# Side-chain replacements in a nanobody against a DUF1330 protein

The target was a DUF1330 domain-containing protein. Its site was mostly helical, combining an N-terminal loop and helix with helical segments much later in the chain, and it mixed hydrophobic side chains with charged and polar ones.

Target sequence: MSSILPNDEALRALASNPDESIVVMLNLLKFRGEEGAQAYGRYMKNVSKILEARGARVVYSGKATELLVGDETWDAIILVEYPSRKVFLEMINSPEYQKAHVDREQGLERTVLYAMSSMGEGERFSK

Starting nanobody (VHH, 121 residues): QVQLVESGGGLVQAGGSLRLSCTASGYVSSILYAAWYRQAPGKERELVAAIISPYFTSYADSVKGRFTISRDNTKNTVSLQMDSLKPEDTAVYYCNALIVPSDTGKTDFFWGQGTQVTVSS

The predicted pose of the binder on its target:
């Protein structure tokens, strides 16, 4: 299941996380057809300026093609790196982002937004 | 130095409306997250609504469709519009915010002292 509305427990956890290091935001995207993809393109064009001004950057974007394992389909993935969780929170609070966000809502049928900590070399998934 | 001050509470008849306001004053650089909690007599404090931005909000199931959280960054104010009020909404309502103080830079949670909301039948 996907939702455009945020998970409340996650909002508080993100806001209160003391980790001040780089965070990568994983975006899984399912567009509202061709019009949705066009709206999301407008969003990305406008938001790229906002990201640059705040030291953030898109570190990967890709179109989904073959679903080799699993049963959920997606159209695209975007990874955006922010200098910190604080920078992300300040960006989404900003007037310029709020203006741009309308196109994101218009563009997406469903989405996942997940905050990720990058693993260091040799770091394991288990403790 | 940083203080959260709630206002807008009071007595209202069931079906009525109130608007709560919470203003952050003092050395405030930014508000990263804000929420309204409530506590009825003999009960634990519970989350009512939370906001990071107009597009990042959440609500307790018991208030969805009736309450609206919003904020005004230019005035450092967080508001809770409460419509279609019920007697079970009677509680002390508390503002809670994660704030970056402009003097220390040490991000922390701050709480208001609370404002009473009483809904009569």
């Amino acid at each position: 299941m996907s939702s455009i509305l945020p998970n409340d427990e996650a909002l508080r956890a993100l806001a209160s996380n003391p980790d001040e290091s780089i965070v990568v935001m994983l975006n899984l995207l399912k567009f509202r057809g061709e019009e949705g993809a066009q709206a999301y393109g407008r969003y990305m064009k406008n938001v790229s300026k906002i990201l640059e001004a705040r030291g953030a950057r898109v570190v990967y974007s890709g179109k989904a093609t073959e679903l080799l394992v699993g049963d959920e389909t997606w159209d695209a993935i975007i990874l955006v790196e922010y200098p910190s969780r604080k920078v992300f929170l300040e960006m989404i609070n900003s007037p310029e982002y709020q203006k741009a966000h309308v196109d994101r809502e218009q563009g997406l049928e469903r989405t996942v937004l997940y905050a990720m900590s990058s693993m260091g070399e040799g770091e394991r998934f288990s403790k | 130095q940083v203080q959260l001050v709630e206002s807008g509470g009071g007595l209202v008849q069931a079906g009525g409306s109130l608007r709560l306001s919470c203003t952050a004053s003092g050395y405030v650089s930014s508000i990263l997250y804000a929420a309204w909690y409530r506590q009825a007599p003999g009960k634990e404090r519970e989350l009512v609504a939370a906001i990071i931005s107009p597009y990042f909000t959440s609500y307790a199931d018991s208030v969805k469709g009736r309450f609206t959280i919003s904020r005004d960054n230019t005035k450092n104010t967080v508001s809770l519009q409460m419509d279609s009020l019920k007697p079970e909404d009677t509680a002390v309502y508390y503002c809670n915010a994660l704030i970056v103080p402009s003097d220390t830079g040490k991000t922390d949670f701050f709480w208001g002292q609370g404002t009473q909301v009483t809904v009569s039948s």

All structures and binding effects described here were inferred by computation, and none was observed experimentally. Numbering is sequential along each chain and follows no antibody scheme. Each variant was made from the best design up to that point, called the parent sequence.

## 1. S30I+Y33H+Y55Q

S30I+Y33H+Y55Q reduced predicted binding. In the parent sequence, binder Tyr33 in CDR1 lay against target Leu11, Arg12 and Ala15, while Tyr55 in CDR2 met target Gln98, His101 and Glu105. Binder Ser30 only grazed target Glu90. The variant could not be placed reliably on the target. Shrinking both tyrosines probably cost packing, although no single replacement could be blamed.

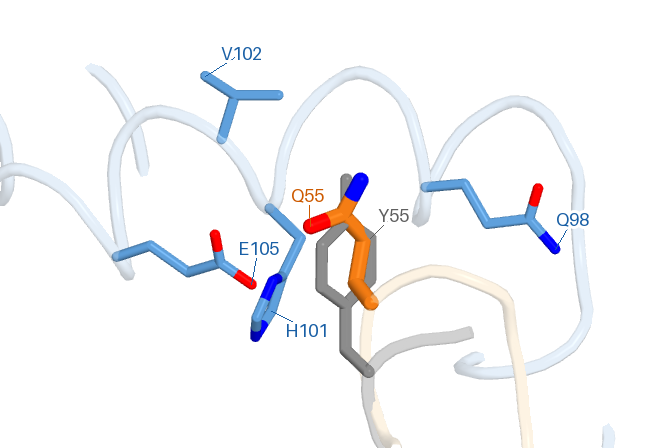
Y55Q near target Gln98, His101 and Glu105, with the old side chain gray, the new one orange and target residues blue. Here and below, any dashes link polar atoms that lie close in one sampled model; the text follows the consensus of the predictions, so the two can differ.

## 2. Y33W+S53F

The calculation disfavored Y33W+S53F. Binder Tyr33 already fitted against the target's N-terminal helix, and Ser53 in CDR2 lightly touched target Ile92, Asn93 and Gln98. Both replacements added bulk, so crowding was plausible, but there was no dependable model of the complex to check.

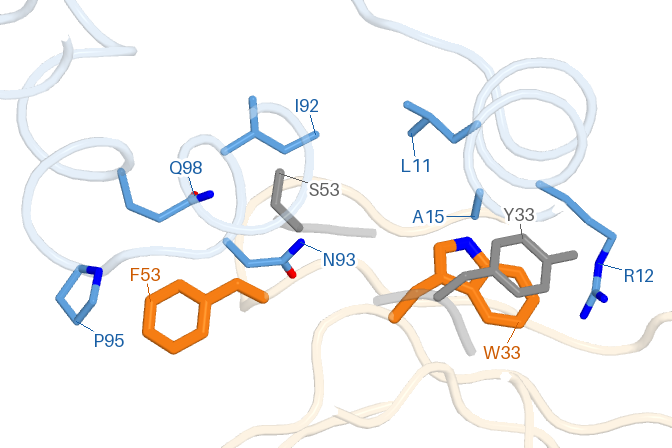
Y33W+S53F among target Leu11, Arg12, Ala15, Ile92, Asn93 and Gln98.

## 3. V100S

V100S left predicted binding essentially unchanged. Binder Val100 in CDR3 had rested on target Lys86, whereas serine only brushed Lys86 and Glu90. That hydrophobic contact apparently contributed little. The parent sequence kept its valine.

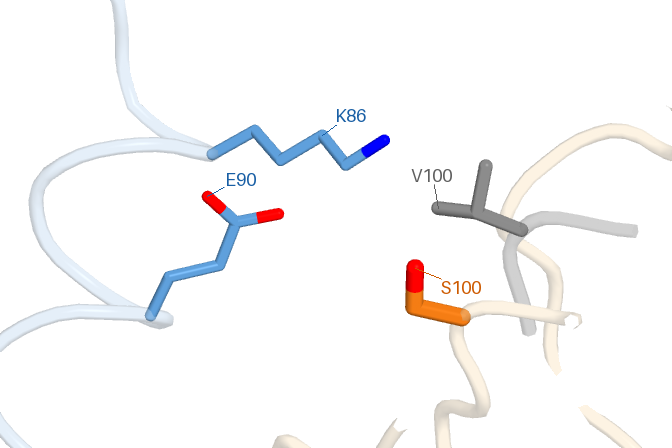
V100S beside target Lys86 and Glu90.

## 4. L32P

L32P improved predicted binding and was carried forward. Binder Leu32 in CDR1 had packed against target Leu89, while proline made only a glancing contact with target Ala15. Elsewhere, binder Ser53 settled onto target Ile92 and binder Leu98 onto target Ser16, although framework Tyr37 lost its hydrogen bond to target Arg12. Proline restricts the backbone, so the benefit may have come from loop shape.

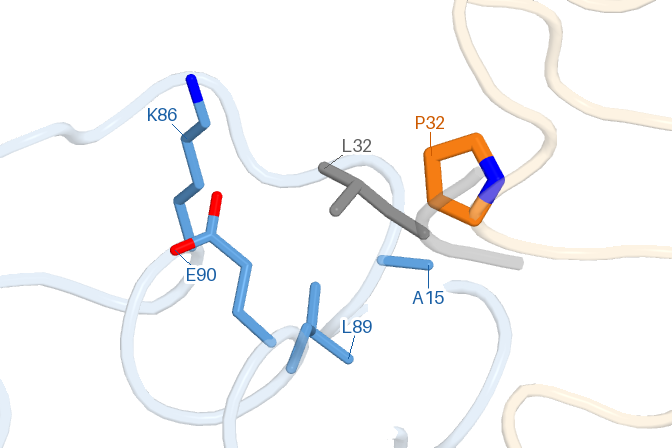
L32P with target Ala15, Lys86, Leu89 and Glu90.

## 5. A50N+Y55H+F56I

The predicted effect of A50N+Y55H+F56I, all in CDR2, was strongly negative. Binder Ala50 had sat just within reach of target Leu11, Tyr55 against target Gln98 and His101, and Phe56 against target Ile92 and Leu113. No reliable binding geometry emerged. Trading two large rings for smaller side chains may have removed too much surface, but the asparagine's share was unknown.

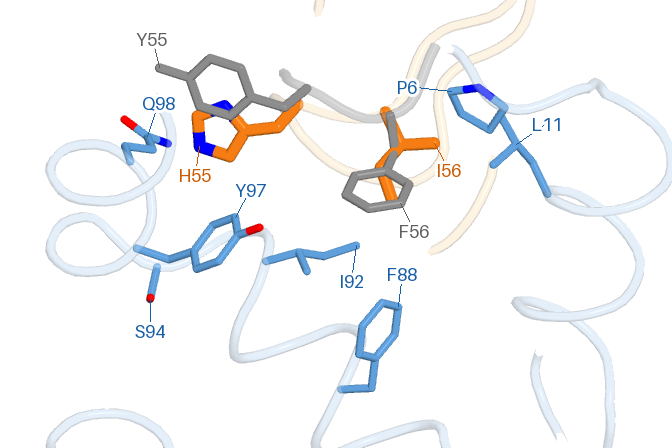
F56I and Y55H, overlaid on the parent's pose, near target Pro6, Leu11, Ile92 and Gln98.

## 6. Y33F+Y55S

With Y33F+Y55S, predicted binding fell sharply. The binder lost a hydroxyl at position 33, beside the target's N-terminal helix, and the ring at position 55 that had covered target Gln98 and His101. Either loss could have mattered, and the modelled complex was too uncertain to distinguish them.

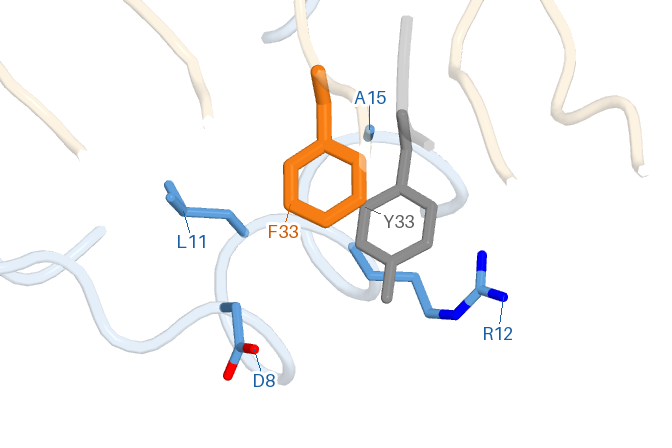
Y33F beside target Asp8, Leu11, Arg12 and Ala15.

## 7. S53T+F56W+F109Y

S53T+F56W+F109Y was heavily disfavored by the calculation. Binder Ser53 and Phe56 had both leaned on target Ile92, and Phe109 in CDR3 on target Arg12 and Ser16. All three side chains grew and may no longer have fitted, though their new contacts could not be assigned.

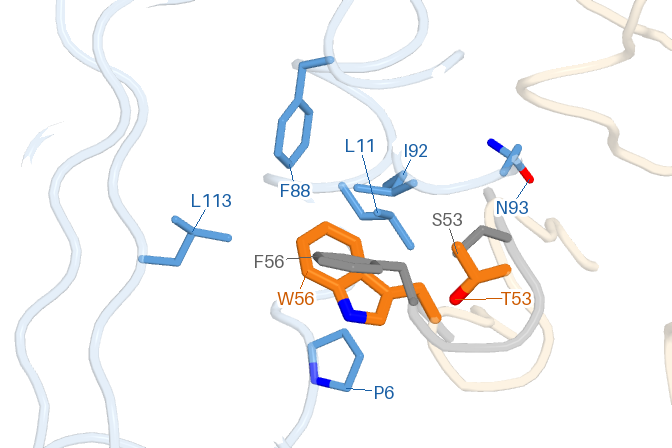
F56W and S53T with target Pro6, Leu11, Ile92, Asn93 and Leu113.

## 8. Y33F

Y33F alone greatly reduced predicted binding. Phenylalanine retained the ring that had packed against target Leu11, Arg12 and Ala15, yet the nanobody no longer had a well-defined placement. This pointed to a role for the hydroxyl, although the parent's contacts included no hydrogen bond to explain it. The same loss could have been enough to account for variant 6.

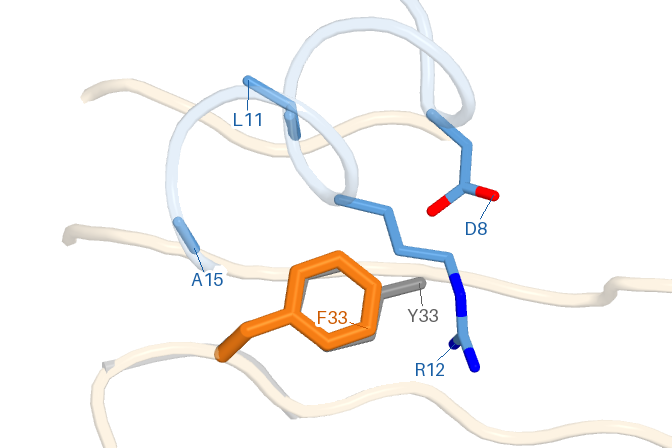
Y33F, overlaid on the parent's pose, with target Asp8, Leu11, Arg12 and Ala15.

## 9. Y33D+I52Q+F56Y

Y33D+I52Q+F56Y had a large negative predicted effect. Binder Ile52 in CDR2 had bridged both parts of the site, touching target Leu11, Leu89 and Ile92, with a backbone hydrogen bond to Asn93. Making it polar, while removing the Tyr33 ring and adding a hydroxyl to Phe56, probably suited this hydrophobic patch poorly. No trustworthy complex was obtained.

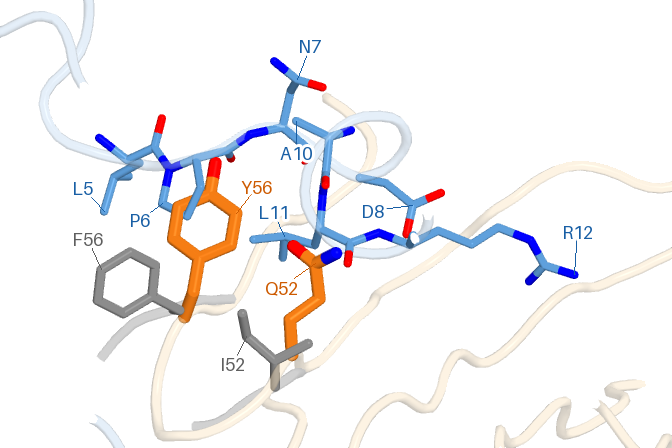
I52Q and F56Y, overlaid on the parent's pose, near target Pro6, Asp8, Leu11 and Arg12.

## 10. S53T

S53T by itself sharply reduced predicted binding. Binder Ser53 had packed against target Ile92, and with threonine the binding mode became uncertain. The extra methyl group may have been hard to accommodate in this particular parent sequence, which carried Pro32 and Ala50.

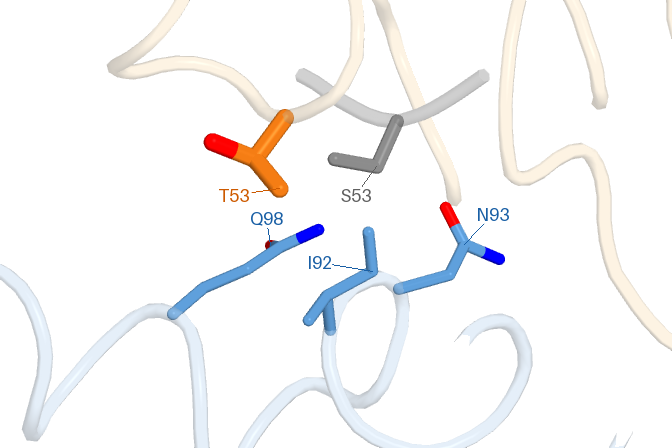
S53T beside target Ile92, Asn93 and Gln98.

## 11. P32L+A50D+S53T

The calculation strongly favored P32L+A50D+S53T, which became the parent sequence. The nanobody shifted on the target. Restored Leu32 packed against target Leu89 and Glu90 and made a backbone hydrogen bond to Asn93. Binder Asp50 engaged target Leu11 more fully than alanine had, and Thr53 kept the contact with target Ile92.

In CDR3, Thr107 gained a hydrogen bond to target Lys86, and Phe109 reached target Ala15. Binder Ile52 lost its backbone hydrogen bond to target Asn93, and Leu98 left target Ser16.

Since S53T alone had been disfavored, its effect apparently depended on its surroundings, and the shift may have made room for it. Position 32 had simply reverted, so the predicted gain over the starting design belonged to A50D+S53T as a pair.

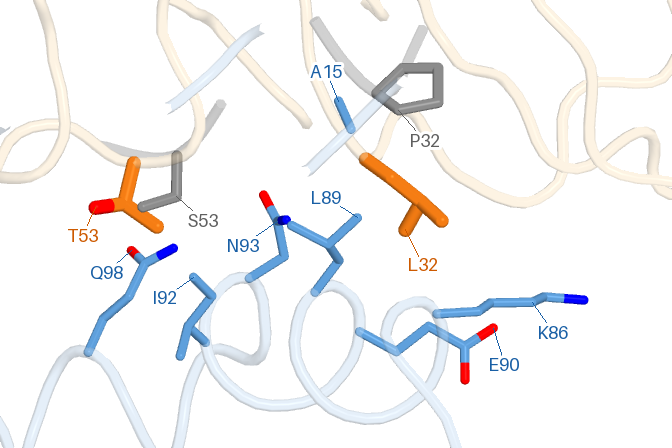
P32L and S53T with target Ala15, Leu89, Glu90, Ile92 and Asn93.

## 12. F56Y

Predicted binding was much reduced by F56Y. Binder Phe56 had lain against target Leu11 and Leu113, and the tyrosine variant found no convincing placement. Burying a hydroxyl among leucines costs hydration without supplying a hydrogen-bond partner, which was a likely explanation.

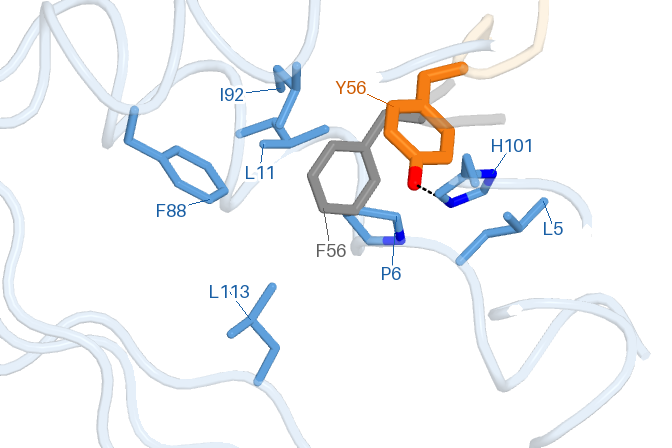
F56Y among target Pro6, Leu11, Phe88, Ile92 and Leu113.

## 13. F56L+T107N

For F56L+T107N, the predicted effect was strongly negative. The replacements removed the ring facing target Leu11 and Leu113 and the threonine hydrogen-bonded to target Lys86. Asparagine can also accept a hydrogen bond, but with different reach and geometry. Without a reliable complex, this variant alone could not show which replacement mattered.

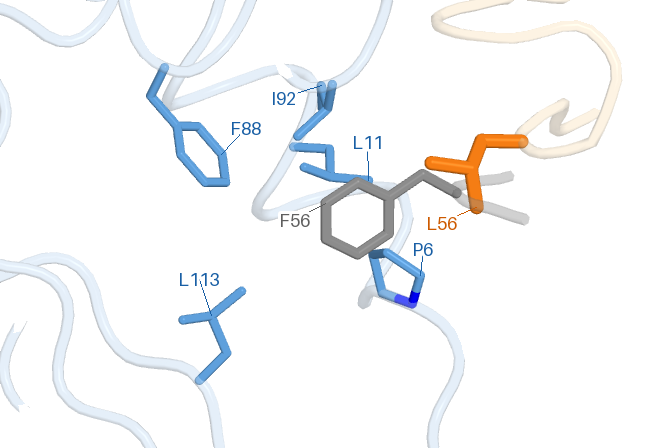
F56L with target Pro6, Leu11, Phe88, Ile92 and Leu113.

## 14. F56L+T104N

F56L+T104N improved predicted binding, and both replacements were kept. Binder Leu56 stayed on target Leu11 and exchanged the Leu113 contact for Pro6, while framework Leu47 gained packing against target Glu9. Position 104 in CDR3 made no persistent target contact before or after.

Leucine was therefore acceptable at position 56, which cast suspicion on T107N in variant 13. An indirect contribution from T104N remained possible, so leucine could not take sole credit.

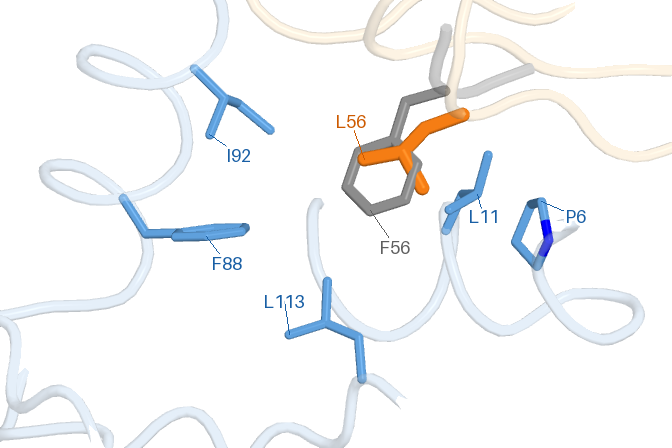
F56L near target Pro6, Leu11, Phe88, Ile92 and Leu113.

## 15. I51Y

I51Y was strongly disfavored by the calculation. Binder Ile51 in CDR2 had scarcely reached target Leu11, so its contacts did not explain why a clear binding mode disappeared. This position often faces the nanobody core, where tyrosine might have distorted the loop.

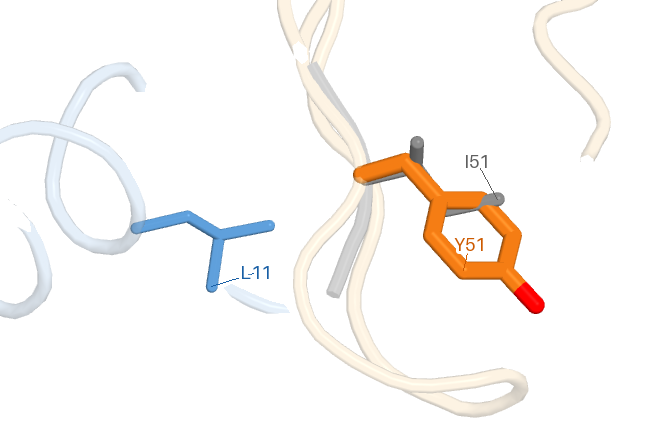
I51Y, overlaid on the parent's pose, with target Leu11.

## 16. L32F+S58G+Y59R

L32F+S58G+Y59R greatly reduced predicted binding. Binder Leu32 had engaged target Leu89, Glu90 and Asn93, whereas Ser58 and Tyr59 in CDR2 only skimmed the target's N-terminal segment. The new geometry was uncertain. A bulkier residue at 32, a more flexible backbone at 58 or the added charge at 59 could each have contributed.

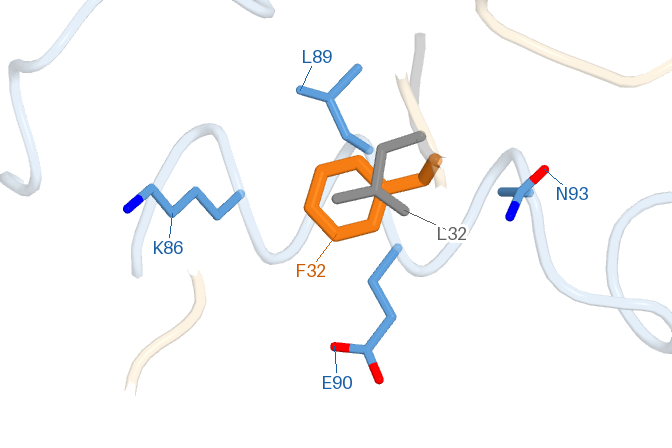
L32F beside target Lys86, Leu89, Glu90 and Asn93.

## The resulting design and what the target favors

Variant 14 was the best design overall, differing from the start by A50D+S53T+F56L+T104N. Its predicted binding was greatly improved, although its interface was modelled with only moderate confidence.

Final sequence: QVQLVESGGGLVQAGGSLRLSCTASGYVSSILYAAWYRQAPGKERELVADIITPYLTSYADSVKGRFTISRDNTKNTVSLQMDSLKPEDTAVYYCNALIVPSDNGKTDFFWGQGTQVTVSS

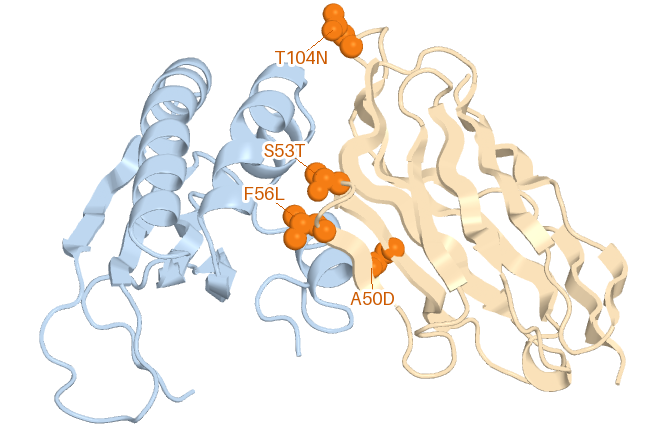
The whole final complex, with the target pale blue, the binder pale orange and side chains that differ from the start as orange spheres.

The predictions favored covering target Leu11, Leu89 and Ile92 with aliphatic side chains, supplied by binder Leu32, Ile52 and Leu56, and keeping Tyr33 against the N-terminal helix. Asp50 and Thr53 were favored together alongside Leu32, with Asp50 hydrogen-bonded to the backbone of target Arg12 in the final model.

Around this center, binder Tyr37, Arg71 and Thr107 made hydrogen bonds to target Arg12, Asn93 and Lys86, respectively. Binder Tyr55 covered target His101 and Glu105, and Phe109 covered target Ala15 and Ser16, though neither ring was tested alone.

The predictions argued against replacing Tyr33, even with phenylalanine, against tyrosine at 51 or 56 and, less directly, against disturbing Thr107. They also favored judging replacements in context, since Thr53 was disfavored in one background yet belonged to the best design.